The target is the biofilm formation regulatory protein BssR.

Target sequence: MISDRVRHDLLKKTIIAKVDLMAYLQLRKAKGYMSVAESHYLRDNLFDLCKEYRRHYALLKQTQKSTELAAFTQCLDALSGAAVCLMTGQHDCPLYITVDAEKLERAIITLQRCTHLLSDLRKPAEA

Starting binder: SRRERERRFLADISALQADLERRIEQGSPGPDPNAFLRFMRAFHRIADRFSDVDVAAELNAFPV

All structures here are modeled, and the effects on binding are predictions that no experiment has tested.

What follows from I24->Y + F39->D + R41->K in the starting binder? I24, in helix 1, rests against target Q26, L27 and A30. In helix 2, F39 covers target V19 and A23, and R41 grazes target Y41.

Result: A large predicted loss, with no reliable placement of the binder. A likely cause is the charged aspartate, which would be costly to bury against a nonpolar patch.

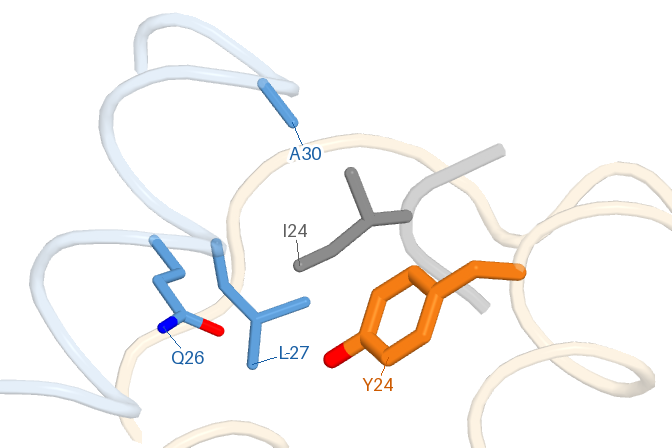
I24->Y beside target Q26, L27 and A30, with the old side chain gray, the new one orange and target residues blue. Throughout, dashed lines are the polar contacts of just the one model drawn; some don't hold up in repeat predictions, and the text doesn't count them.

How does P33->K + A47->W + A56->F fare? All three binder residues make only light contact: P33 with target S35 and E38, A47 with target K12 and I16, and A56 with target I15, S119 and R122.

Result: This variant is a predicted loss. W47 packs against target K12 and I16, and F56 against target H8, L11, K12 and I15, but binder Q17, I24 and V55 give up contacts. The bulky rings may gain their places at the expense of the existing fit.

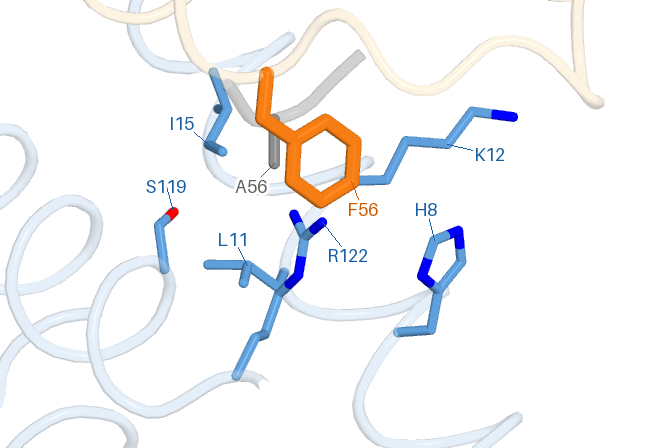
A56->F among target H8, L11, K12 and I15.

What about F39->E + H44->G + V64->S? Binder F39 covers target V19 and A23, while H44 lies against target I16 and D20 and hydrogen-bonds to the latter. The backbone of the terminal V64 hydrogen-bonds to target Q26.

Result: The predicted loss is large, and no convincing complex forms. Plausibly, charge suits position 39 poorly, while glycine removes a hydrogen bond and loosens helix 2.

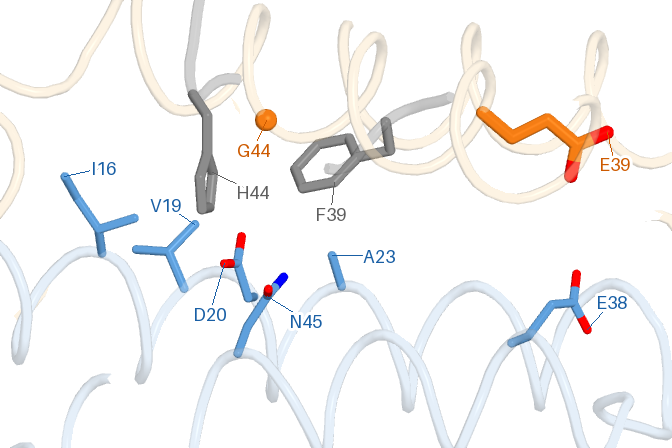
H44->G and F39->E near target I16, V19, D20 and A23.

What does I24->V + F36->A do? Binder I24 meets target Q26, L27 and A30. F36, in helix 2, spreads over target D20, A23, Y24, M34, E38 and L42, and its backbone hydrogen-bonds to E38.

Result: It brings a large predicted loss and leaves the binder's position uncertain. Shrinking both side chains probably removes packing that the starting design depends on.

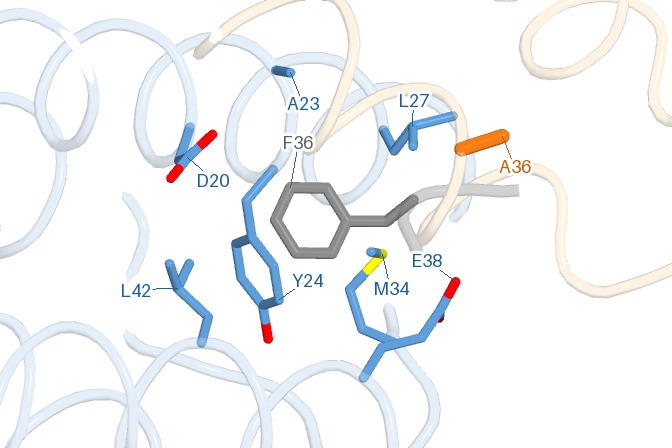
F36->A with target D20, A23, Y24, M34, E38 and L42.

How does Q17->L + L59->M + N60->T compare with the start? Binder Q17 hydrogen-bonds to target Q26. In helix 3, L59 touches target I15, while N60 lies against target I15 and H116 and hydrogen-bonds to K18, T115, S119 and, through its backbone, H116.

Result: Predicted binding is about unchanged, so the start remains the best design so far. L17 has no lasting contact, M59 meets target V19 as binder F39 leaves it, and T60 only skims the surface. The lost hydrogen bonds may have been worth little.

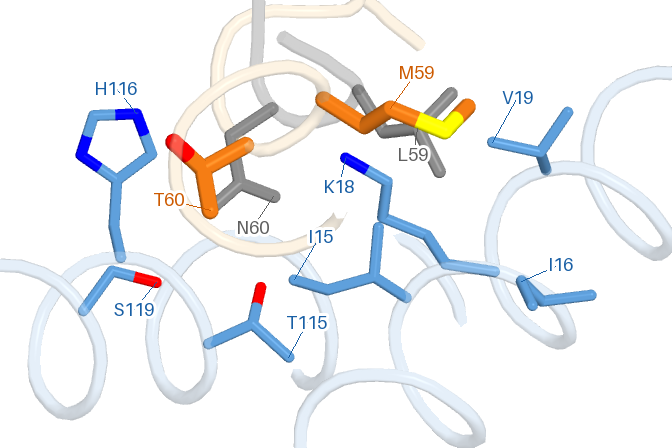
N60->T and L59->M near target I15, K18, V19, T115, H116 and S119.

What happens with L20->H + I24->V + A35->P? Binder L20 sits on target A23 and L27, I24 meets target Q26, L27 and A30, and the A35 backbone hydrogen-bonds to target E38.

Result: A predicted gain, and all three mutations are carried forward. H20 keeps the packing and adds a hydrogen bond to the backbone of target A23. V24 retains target Q26 and L27, and P35 now rests on that leucine too. Binder N34 hydrogen-bonds to target S35 and packs against E38, and the binder's L37 backbone bonds to E38, although Q17 loses its bond. Proline may steady the start of helix 2, where free backbone NH groups suit a glutamate, but no mutation can be credited alone.

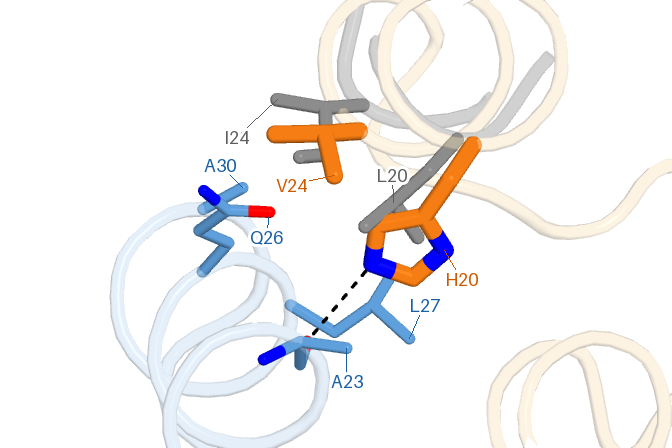
L20->H and I24->V against target A23, Q26, L27 and A30.

What does F36->A + N60->L do to this new design? Binder F36 contacts target D20, A23, Y24, E38 and L42. N60 lies against target I15 and H116, with hydrogen bonds to T115, H116 and S119.

Result: The pair gives a predicted gain and is kept. A36 still touches target Y24 and E38 and keeps its backbone bond to E38, while L60 packs against target I15, T115 and H116. Binder F62 picks up target V19, and binder M40 and H44 shed some packing. F36->A was earlier part of a large loss, so H20, P35 or L60 may supply support that makes the ring dispensable.

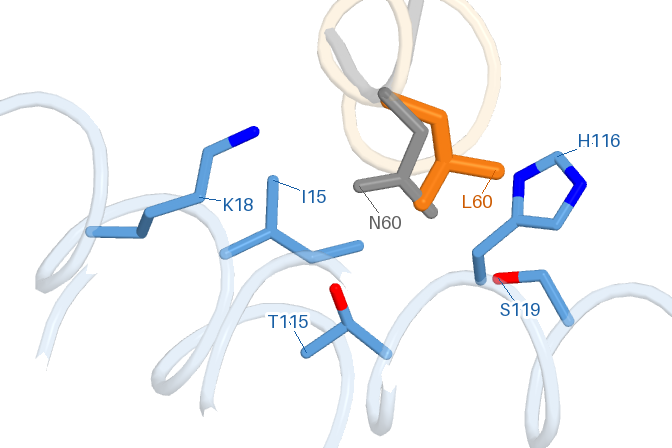
N60->L beside target I15, K18, T115, H116 and S119.

How does P35->G + A36->V + L59->R turn out? Binder P35 rests on target L27, A36 holds target Y24 and E38, and L59 brushes target I15, I16, K18 and V19.

Result: A large loss is predicted, and the binder shifts. G35 and R59 make no stable contact, and V36 moves to target L27. Binder A47 gains target I16, but H20 and V24 lose their hold on target Q26, and N34 its bond to target S35. Flexible glycine and branched valine may unsettle the start of helix 2.

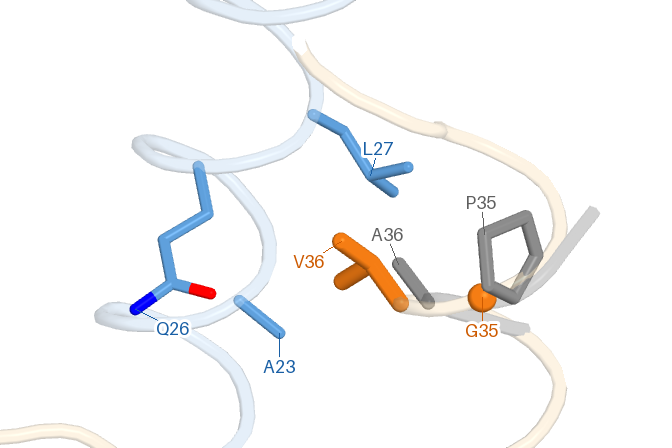
A36->V and P35->G near target A23, Q26 and L27.

What is the effect of P33->G + R41->Q? Binder P33, in a loop, has no persistent contact, and R41 only grazes target Y41.

Result: A large predicted loss, with no dependable binding arrangement. The contacts do not explain it, though glycine may make the loop before helix 2 too mobile.

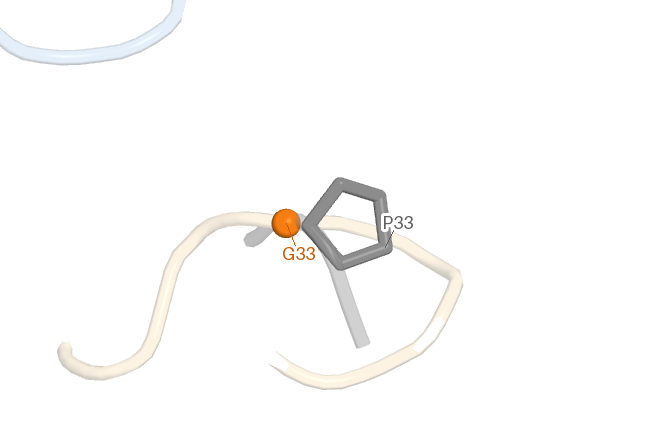
P33->G, with no target residue close enough to be drawn.

And P35->Y + L37->I + D54->E? Binder P35 rests on target L27, and D54 brushes target H8. L37 lies against target E38 and Y41, with a backbone hydrogen bond to E38.

Result: The variant shows a large predicted loss and cannot be placed with confidence. Losing proline and branching the side chain close to the backbone at 37 could distort the first turn of helix 2.

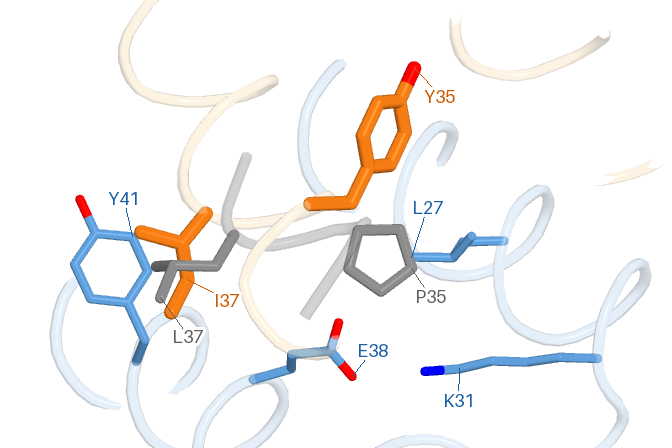
L37->I and P35->Y with target L27, K31, E38 and Y41.

What comes of P35->Y + F43->L? Binder P35 touches target L27, and F43, farther along helix 2, covers target I16 and V19.

Result: The predicted loss is large, although both new residues keep those partners. Binder H44 and A47 gain packing on target I16, but the hydrogen bonds from H20 to target A23 and from L37 to target E38 disappear, as does A36's contact with target Y24. Side chain shape seems to matter for seating the neighbors.

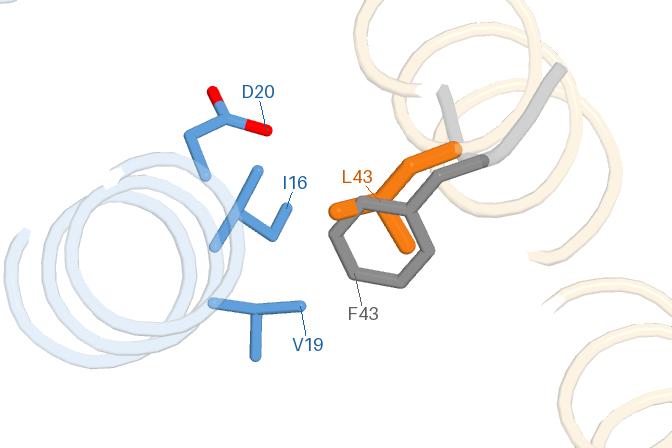
F43->L beside target I16, V19 and D20.

Where does F39->Y + V64->L lead? Binder F39 covers target V19 and A23, and V64 now lightly touches target M22.

Result: To a large predicted loss, without a well-defined complex. Tyrosine's hydroxyl may find neither room nor a partner on the nonpolar patch, though L64 could also contribute.

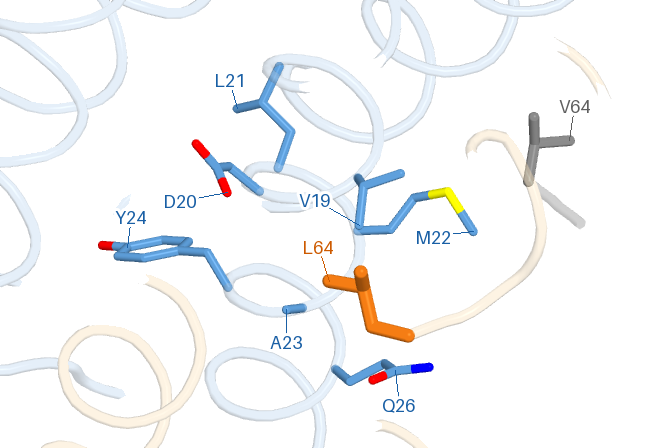
V64->L near target V19, M22, A23 and Q26.

How does L37->R + A47->F + P63->Y perform? Binder L37 lies against target E38 and Y41, while A47 just reaches target I16 and P63 just reaches target M22.

Result: A large predicted loss leaves the binding position unresolved. Arginine might seem a match for target E38, but leucine's compact packing may matter more, and a ring at 47 may crowd the interface.

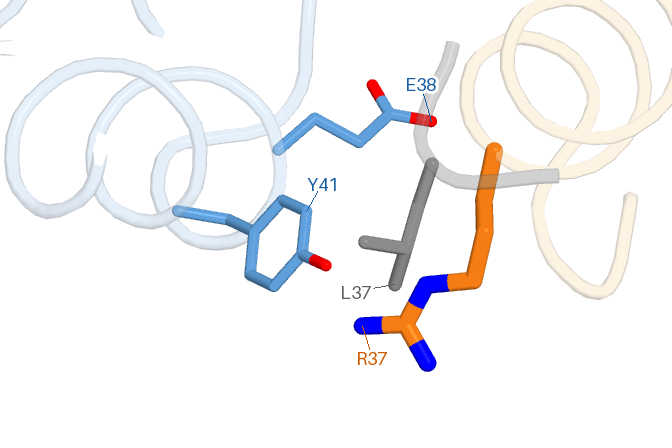
L37->R beside target E38 and Y41.

What follows from Q17->H + F62->S + V64->W? Binder Q17 has no lasting contact. In the tail, F62 sits on target V19 and V64 skims target M22.

Result: This is a predicted gain, and the variant becomes the best design so far. H17 brushes target V19, S62 has no stable partner, and the W64 backbone hydrogen-bonds to target K18. That bond does not use the ring, so the benefit may come from a repositioned tail.

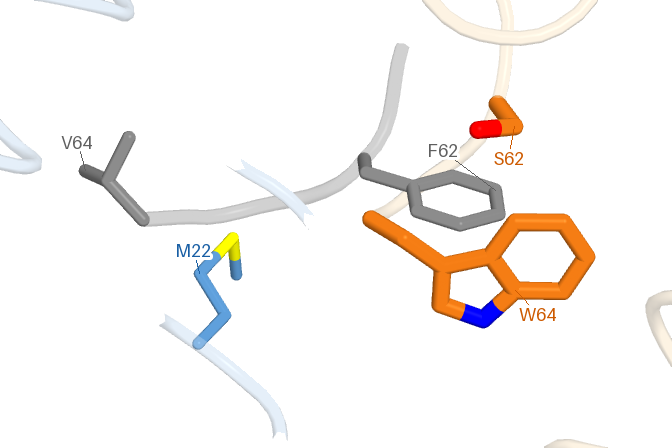
V64->W and F62->S with target M22.

What does A47->E + D54->E + W64->D do? Binder A47 and D54 graze target I16 and H8, respectively, and the W64 backbone bonds to target K18.

Result: It yields a large predicted loss and no trustworthy placement. Despite the target's nearby lysines, an acid at 47 would face nonpolar I16, which may be part of the cost.

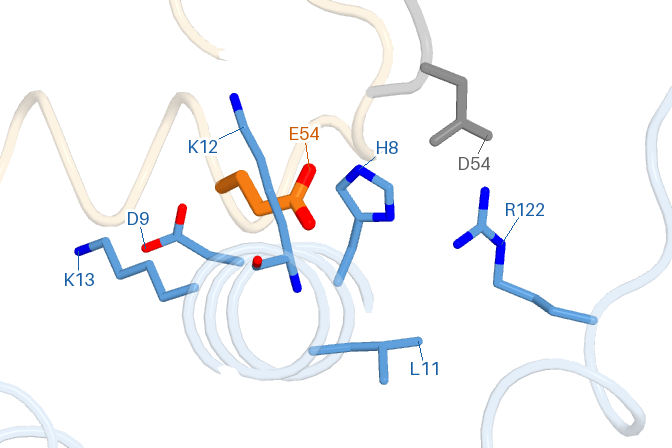
D54->E near target H8, D9, K12 and R122.

What about P33->G + W64->V? Binder P33 lightly touches target S35 and E38, and W64 has its backbone bond to target K18.

Result: A large loss is predicted, with the complex poorly defined. Valine occupied position 64 in earlier best designs, so suspicion falls more on the loop glycine, though the two effects are not separated.

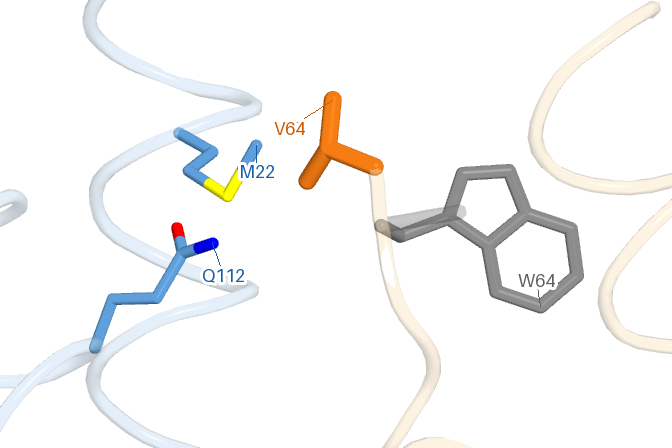
W64->V near target M22 and Q112.

How does P33->G + P63->Q + W64->V fare? Binder P33 skims target S35 and E38, P63 has no regular partner, and W64 bonds through its backbone to target K18.

Result: The predicted loss is large. The binder shifts, G33 and Q63 hold no contact, and V64 only brushes target K18, Q112 and H116. Binder L37, V55 and L59 lose their packing on target E38, K12 and I15, respectively, suggesting that the loop and tail help position the helices.

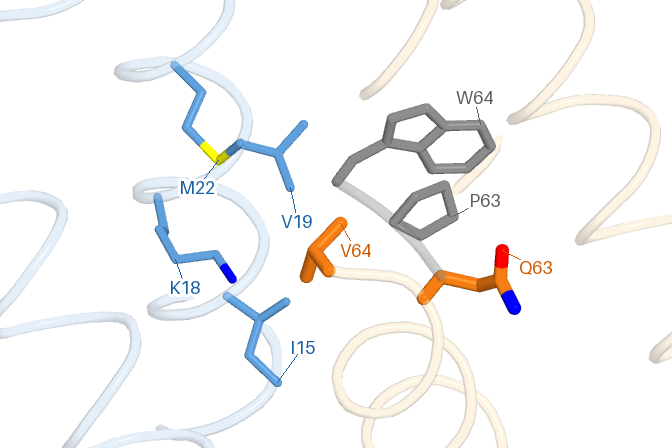
W64->V and P63->Q near target I15, K18, V19 and M22.

The best design overall carries Q17->H + L20->H + I24->V + A35->P + F36->A + N60->L + F62->S + V64->W. It is a large predicted gain over the start, with a confidently modeled interface.

Final binder: SRRERERRFLADISALHADHERRVEQGSPGPDPNPALRFMRAFHRIADRFSDVDVAAELLASPW

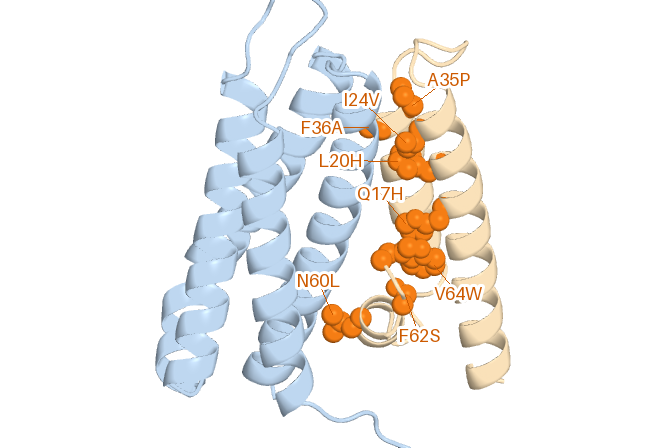
The final complex, with the target pale blue, the binder pale orange and side chains that differ from the start as orange spheres.

The predictions favor a binder with a nonpolar face on helix 2: F39 and F43 over target I16, V19 and A23, and L37 and M40 around target Y41, with H44 hydrogen-bonding to target D20. At the start of that helix, they favor N34 bonding to target S35, proline at 35 against target L27, and the backbone of 36 and 37 bonding to target E38. Alanine suffices at 36 in this setting, though it accompanied a large loss in the starting design.

On helix 1, the favored residues are a histidine at 20, which both packs and hydrogen-bonds at target A23, and a compact valine at 24 against target Q26 and L27. Helix 3 contributes aliphatic side chains: V55 and A56 on target K12, L59 on target I15, and L60 on target I15, T115 and H116. The tail reaches target K18 through the W64 backbone.

The predictions disfavor charge or a hydroxyl at binder position 39, glycine at 33, replacement of P35 or L37, and bulky or acidic residues at 47. Each of these was tried only alongside other mutations, so they are recurring patterns rather than isolated effects.